# Editing a nanobody against a bacterial MmcQ/YjbR family protein

The nanobody covered a largely helical surface of the target, a bacterial MmcQ/YjbR family DNA-binding protein, where exposed leucines lay among glutamates and a lysine. Structures and outcomes were all computed, with each effect judged by comparing predicted interfaces, and nothing was measured.

Target sequence: MDRDVRTQVIGRIQSLYGVSPEYLWSSSPDSAVFRHTENGKWFGVLMRVSAEKLPRLRETGTGGTEFVNILNLKCEPELAAALAAGKRGIFPAYHMNKTHWISVCLNGSVSEEELDSLIELSFELTGV

Starting nanobody: EVQLVESGGGLVQAGGSLRLSCVASGITFKNYAQAWYRQPPGNERDWVATIFPSLKLYADSVKGRFTVSRDNAKNTLYLQMNSLEPEDTATYYCWDFSSRIWGQGTLVTVSS

Predicted complex (target, then binder):
């Protein structure tokens, strides 16, 4: 199940944008970066993180022993703040600049359709 | 020279429906994104919905009741609001991501 979501996201990005994942950290070998080939800007970072790093998940009692998949995406500051406040599975970014990035939890709280929209937005914001 | 003009607001009873429009001039709504936001009396502006060429996003508070749509031939963004609740009372604003401009707003009042 968890492998299905990760594989689906990687495959979707490859199919739609022609972008393959890059693995840039030996200490976090499963973290995948997606960047534009033309300008090198990152538009997505797929990570597996402890649930305790995501404030609302921690507050719901999902303890720090569980791991979840997140996709970090670039977003306009106004929309990033709005999404983090208005969508249960969206958080101020882990690891990335919190003003311009969001973390989308890949646990089903954000639908595949909604996720596709957020990826498209990030891709367009980081393009030339 | 770029303007977004919202319309369609008004007074409606709870459970009712309204359709808002946002007509753009000086720009063309294209294969990118526009959004609706709302500002309840005495509160900050909240995100409502965003439309992309093929997909739509909604705040959890309106999902299933509101539908965003776009008519590119008329350069117009729409928000269909069904099952309205008093909590939906706000001034509704149109936002275009490419030009980064707001409209003037249109007031929706939902009475109980």

Numbering is sequential along each chain rather than by an antibody scheme. Each step edited the nanobody and was compared with the reference, the best design up to that point.

At the start, framework W47 lay against target L79, A82, L83 and K87, while framework D60 formed a salt bridge with target K87 and hydrogen bonds to the backbone beside it. CDR2 covered the helix running from target E114 to L121.

## Step 1: L to N at position 55, L to K at 57, F to H at 97, R to Y at 100

Predicted binding was far weaker with these edits, and no reliable pose emerged. CDR2 residues L55 and L57 had covered target E114, S117 and L118, and F97 in CDR3 had rested on target E76 and L79. Making all three polar probably removed useful packing, though no single edit could be blamed.

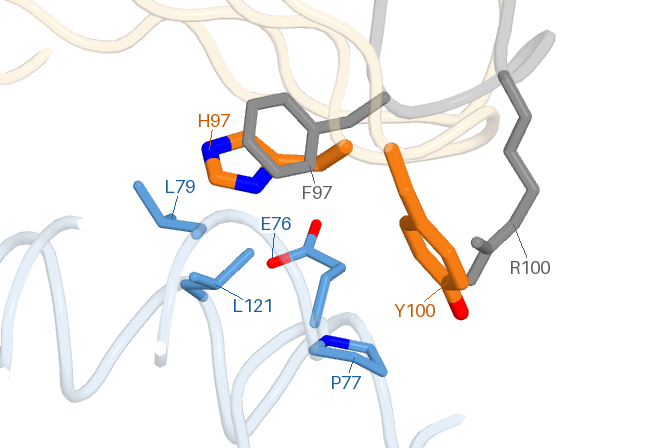
F to H at 97 and R to Y at 100 near target E76, L79 and L121, with old side chains gray, new ones orange and target residues blue. In every panel, a dashed line is a polar contact in that particular model; the text counts only contacts that most of the models share.

## Step 2: R to V at position 100

This CDR3 edit ranked lower. R100 had no steady contact, yet the valine variant could not be placed confidently. Losing a positive charge near an acidic surface may have mattered.

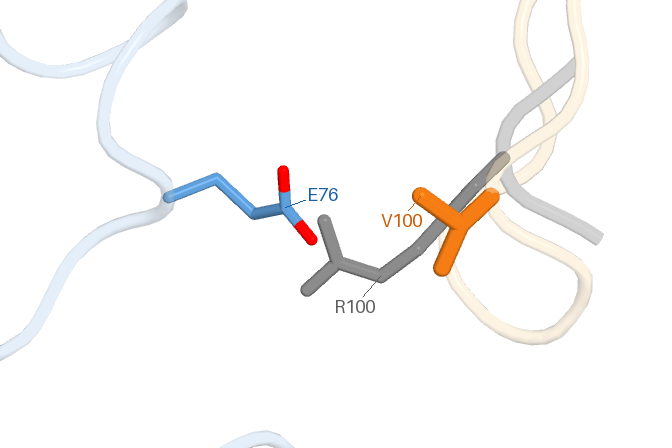
R to V at 100, with target E76.

## Step 3: A to M at position 33, R to K at 100

The pair strengthened predicted binding and became the reference. Neither old residue had held a steady contact. M33 in CDR1 now reached target E76 and L79, and K100 formed a salt bridge with target E78. Both the added packing and the charge pairing were plausible contributors.

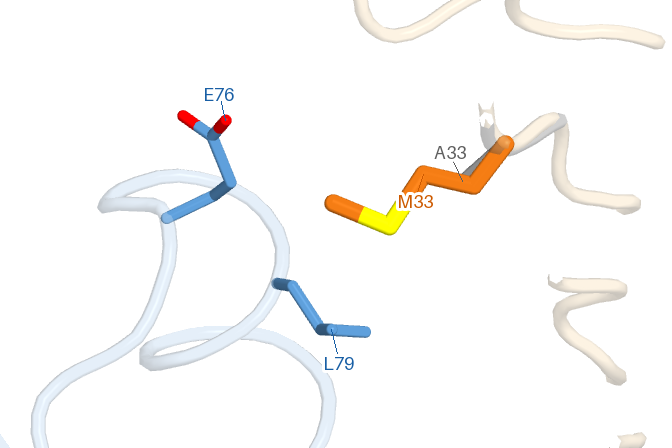
A to M at 33 beside target E76 and L79, with the old binder laid onto the new pose.

## Step 4: L to I at position 55

Isoleucine ranked higher and was kept. In CDR2, leucine had touched target E113 and S117, whereas isoleucine lay along S117, E120 and L121. Binder W47 also gained contact with target L79. Branching closer to the backbone apparently suited this stretch of helix, bringing a target leucine within reach.

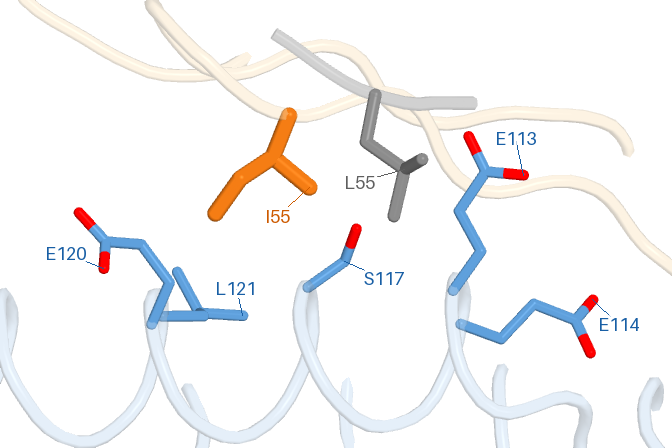
L to I at 55, with target E113, S117, E120 and L121.

## Step 5: Y to F at position 58

Predicted binding was essentially unchanged, and the reference stood. This CDR2 residue kept its backbone hydrogen bond to target K87, which evidently did not need the tyrosine hydroxyl.

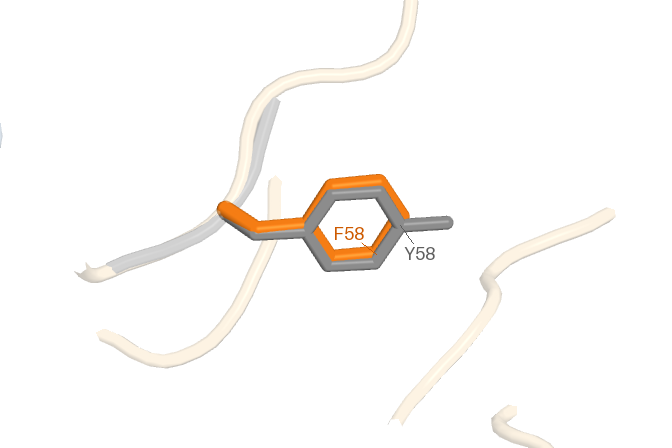
Y to F at 58, with no target residue close enough to draw.

## Step 6: Y to R at position 32, I to T at 55, L to W at 57, A to L at 59

The variant ranked far lower. R32 lost the tyrosine's hydrogen bond to target E76, T55 traded its packing for a hydrogen bond to target S117, and L59 made no steady contact. W57 spread beyond target L118 onto L79 and L83. Its bulk may have caused the accompanying shift in pose, which took binder M33 and T50 off target L79.

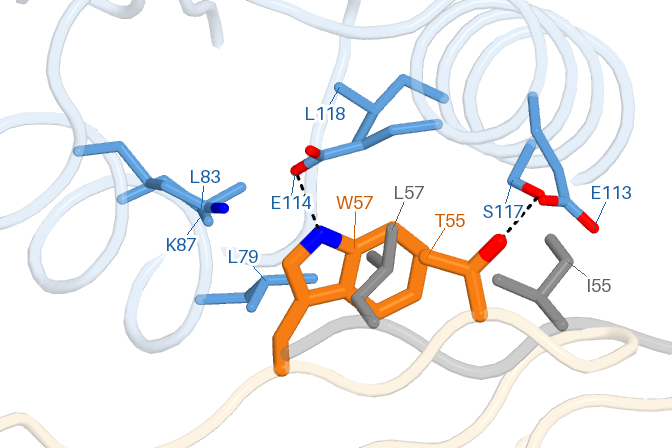
L to W at 57 and I to T at 55, with target L79, L83, S117 and L118.

## Step 7: P to L at position 53

Predicted binding was stronger, making this the reference. The CDR2 proline had no steady partner, but leucine packed against target E124, presumably using the nonpolar part of the glutamate. The gain came even though binder M33 lost contact with target L79.

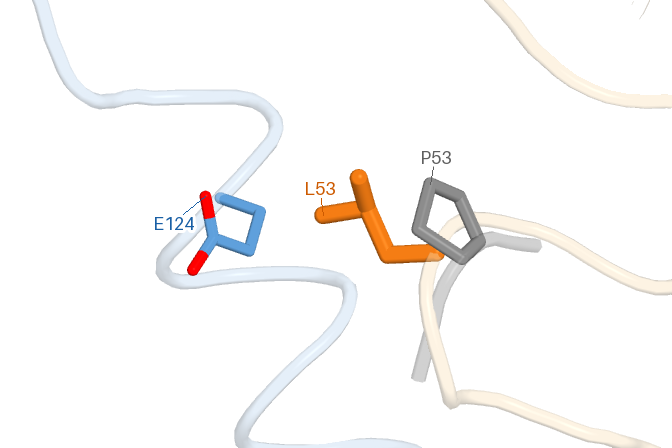
P to L at 53, with target E124.

## Step 8: S to N at position 98

Asparagine ranked far lower. Neither residue at this CDR3 position touched the target steadily, and binder M33 even regained target L79. The contacts did not explain the drop.

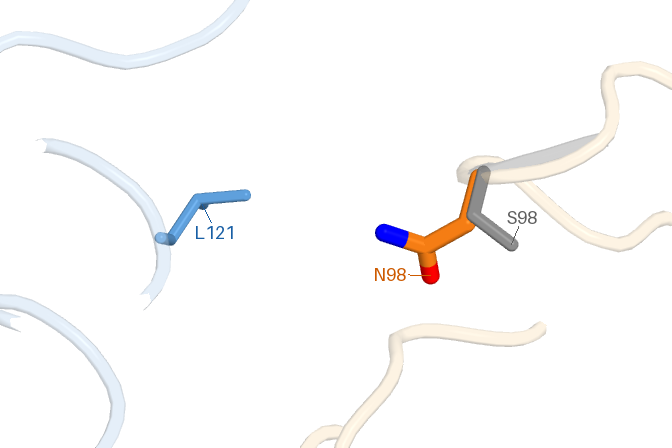
S to N at 98 near target L121, with the old binder laid onto the new pose.

## Step 9: L to I at position 57, Y to F at 58

Together these CDR2 edits made predicted binding far weaker, leaving no dependable pose. Because F58 had been neutral in an earlier background, suspicion fell on I57, which may have fitted target L118 less well than leucine had.

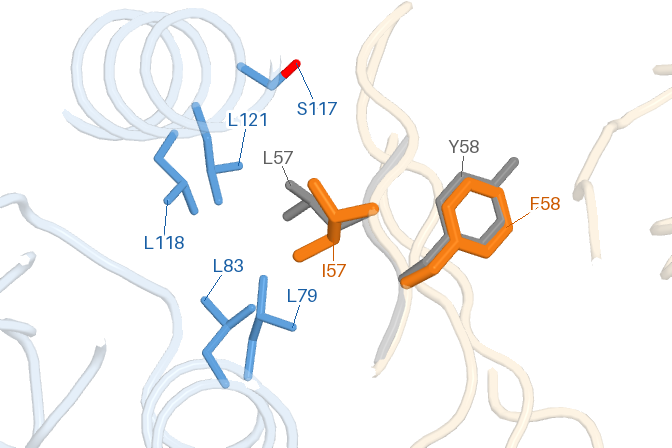
L to I at 57 and Y to F at 58, laid onto the earlier pose near target L79, L83 and L118.

## Step 10: Y to R at position 32, T to Y at 50, Y to F at 58, F to G at 97

This combination ranked far lower and docked differently. Binder residues 32 and 58 lost their hydrogen bonds to target E76 and K87. Y50 in CDR2 moved from target L79 to E78 and A82, and G97 only grazed target E76. Removing the ring that had covered target E78 and L79 was one likely cost.

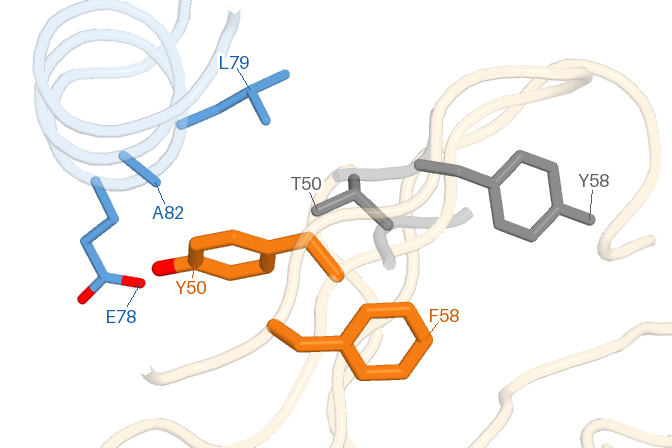
T to Y at 50 and Y to F at 58, with target E78, L79 and A82.

## Step 11: T to S at position 50, L to F at 53, F to W at 97, K to I at 100

Predicted binding was far weaker, and the binder's placement became uncertain. Isoleucine could not replace the salt bridge from K100 to target E78, and the other edits resized side chains resting on target E78, L79 and E124. Their effects could not be separated.

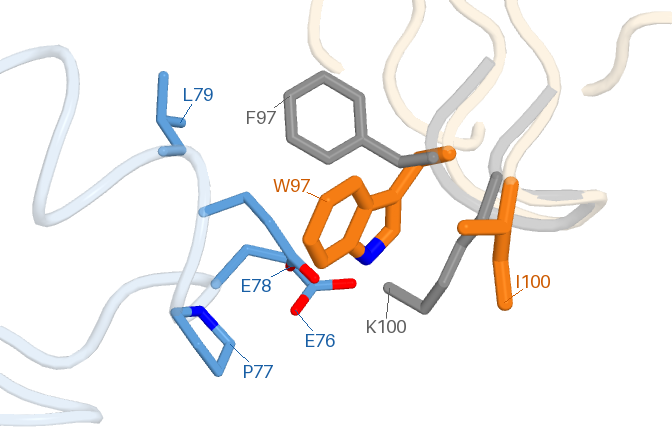
F to W at 97 and K to I at 100, laid onto the earlier pose near target E76, E78 and L79.

## Step 12: S to D at position 54, F to W at 97

The design ranked lower. W97 packed against target E76 and E78 but gave up the phenylalanine's contact with L79. In CDR2, S54 had brushed target E120, while D54 had no steady contact. Lost hydrophobic packing or repulsion between acids could account for the decline.

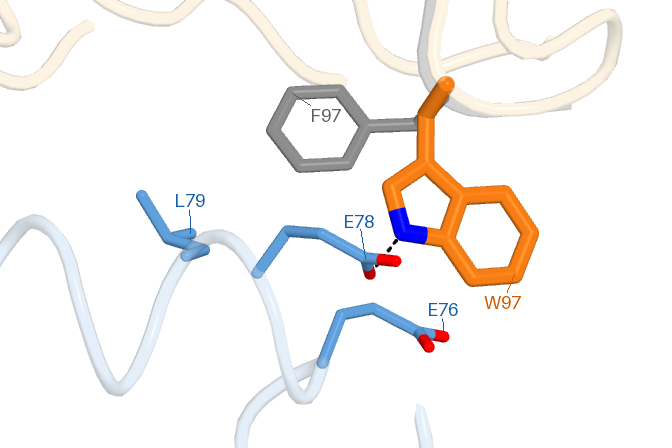
F to W at 97, with target E76, E78 and L79.

## Step 13: T to S at position 50, L to R at 53, I to V at 55, L to M at 57

These CDR2 edits left predicted binding far weaker. R53 formed salt bridges with target E120 and E124, and M57 retained target L118. However, S50 lost target L79, V55 no longer reached target L121, and binder W47 and Y58 both lost target K87. The new charge pairs apparently could not offset those losses.

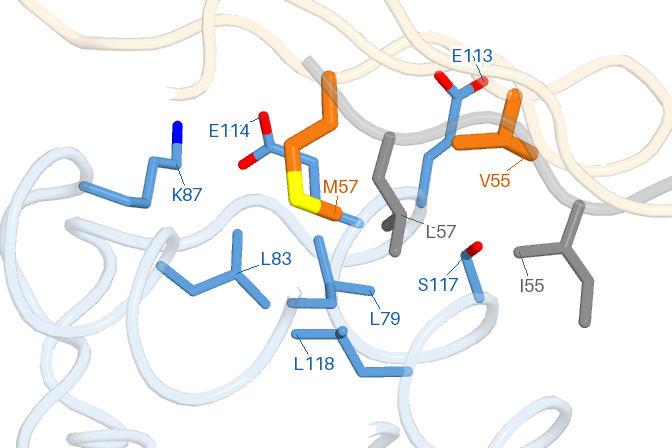
L to M at 57 and I to V at 55, with target E113, E114, S117 and L118.

## Step 14: M to F at position 33

Phenylalanine ranked far lower and yielded no trustworthy pose. The flexible CDR1 methionine had lain against target E76, in a space that may not accommodate a rigid ring.

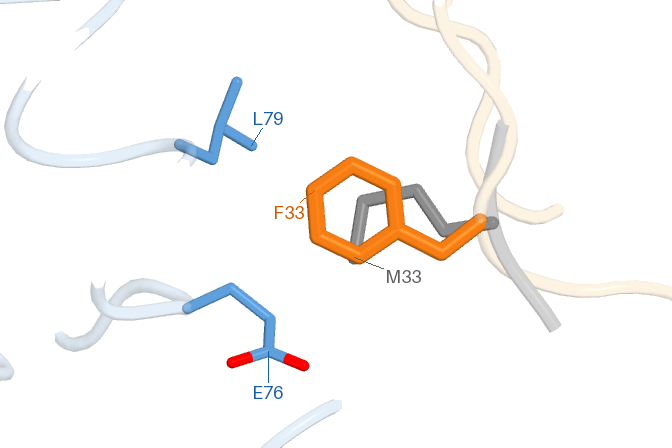
M to F at 33, laid onto the earlier pose near target E76 and L79.

## Step 15: Y to G at position 32, T to R at 50, L to I at 57, Y to R at 58

The ranking was about level, so the reference was retained. The binder nevertheless adopted another pose. R50 formed salt bridges with target E76 and E124, and I57 moved from target L118 to E76, E78 and L79. G32 and R58 lost the tyrosines' hydrogen bonds. This arrangement said little about how these residues would fit the reference pose.

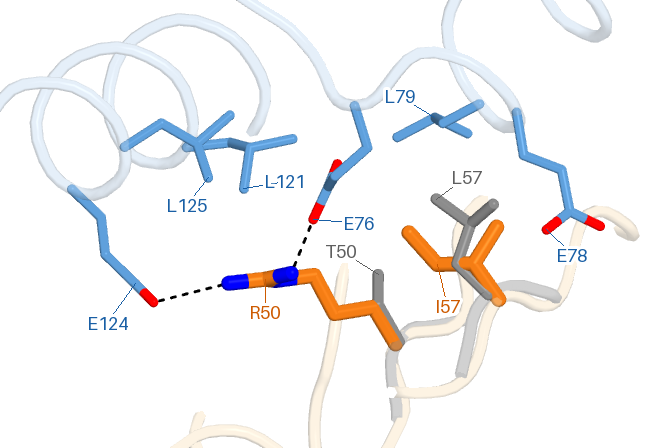
L to I at 57 and T to R at 50 near target E76, L79 and E124, with the old binder laid onto the new pose.

## Step 16: T to S at position 28, Y to L at 32, F to R at 52, S to N at 99

Predicted binding grew stronger, and all four edits were carried forward. In CDR2, F52 had packed on target L121, whereas R52 formed a salt bridge with target E124, which binder L53 no longer touched. L32 gave up target E76, and positions 28 and 99 remained without steady contacts. Binder M33 returned to target L79. The salt bridge was a plausible source of the gain, but was not tested alone.

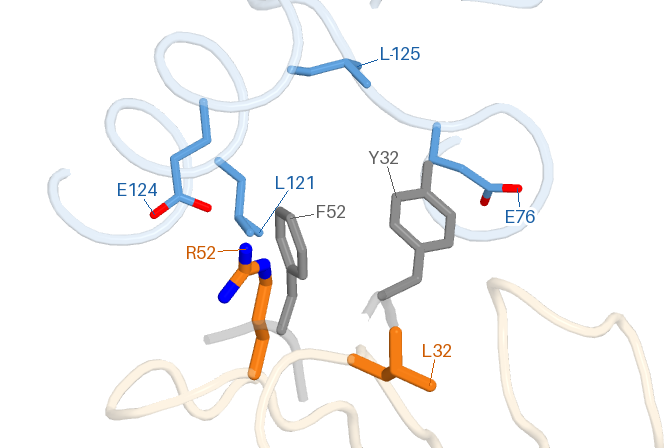
F to R at 52 and Y to L at 32, with target E76, L121 and E124.

## Step 17: F to Y at position 97

Tyrosine made no appreciable difference to the ranking and was not kept. It covered target E78 and L79 as phenylalanine had, suggesting that the ring mattered more than the hydroxyl. Binder L57 lost contact with target E114.

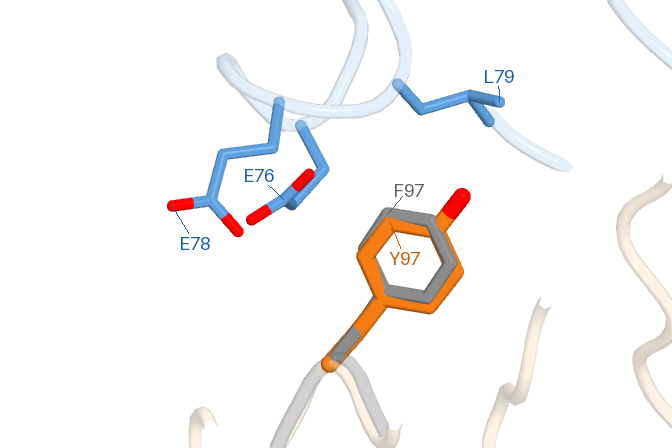
F to Y at 97, with target E76, E78 and L79.

## The resulting design and the target's preferences

The best design came from step 16, combining its edits with M33, L53, I55 and K100. It ranked far higher than the start and had a confidently predicted interface.

Final nanobody: EVQLVESGGGLVQAGGSLRLSCVASGISFKNLMQAWYRQPPGNERDWVATIRLSIKLYADSVKGRFTVSRDNAKNTLYLQMNSLEPEDTATYYCWDFSNKIWGQGTLVTVSS

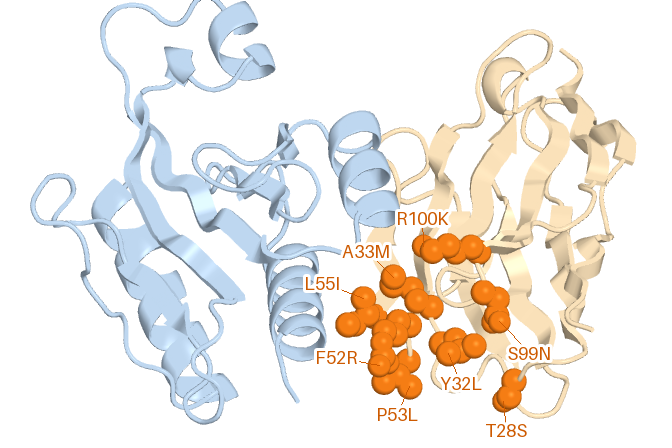
The final complex, with the target pale blue, the binder pale orange and side chains that differ from the start as orange spheres.

The predictions favored a closely fitted, mostly nonpolar center. Binder M33, T50 and a phenylalanine or tyrosine at 97 covered target L79, while W47 covered target A82, L83 and K87. On the other helix, binder I55 reached target L121 and L57 rested on target L118. Leucine was preferred to proline at binder position 53, although its contact did not persist.

Around this center, the favored design paired opposite charges: binder R52 with target E124, K100 with target E78, K63 with target E114, and D60 with target K87. Binder position 58 contributed through its backbone.

The predictions argued against phenylalanine at binder position 33, asparagine at 98 and valine at 100. Less directly, through combined edits, they disfavored polar or smaller residues at 55, tryptophan at 57 or 97, and salt bridges gained at the expense of packing on the target's leucines.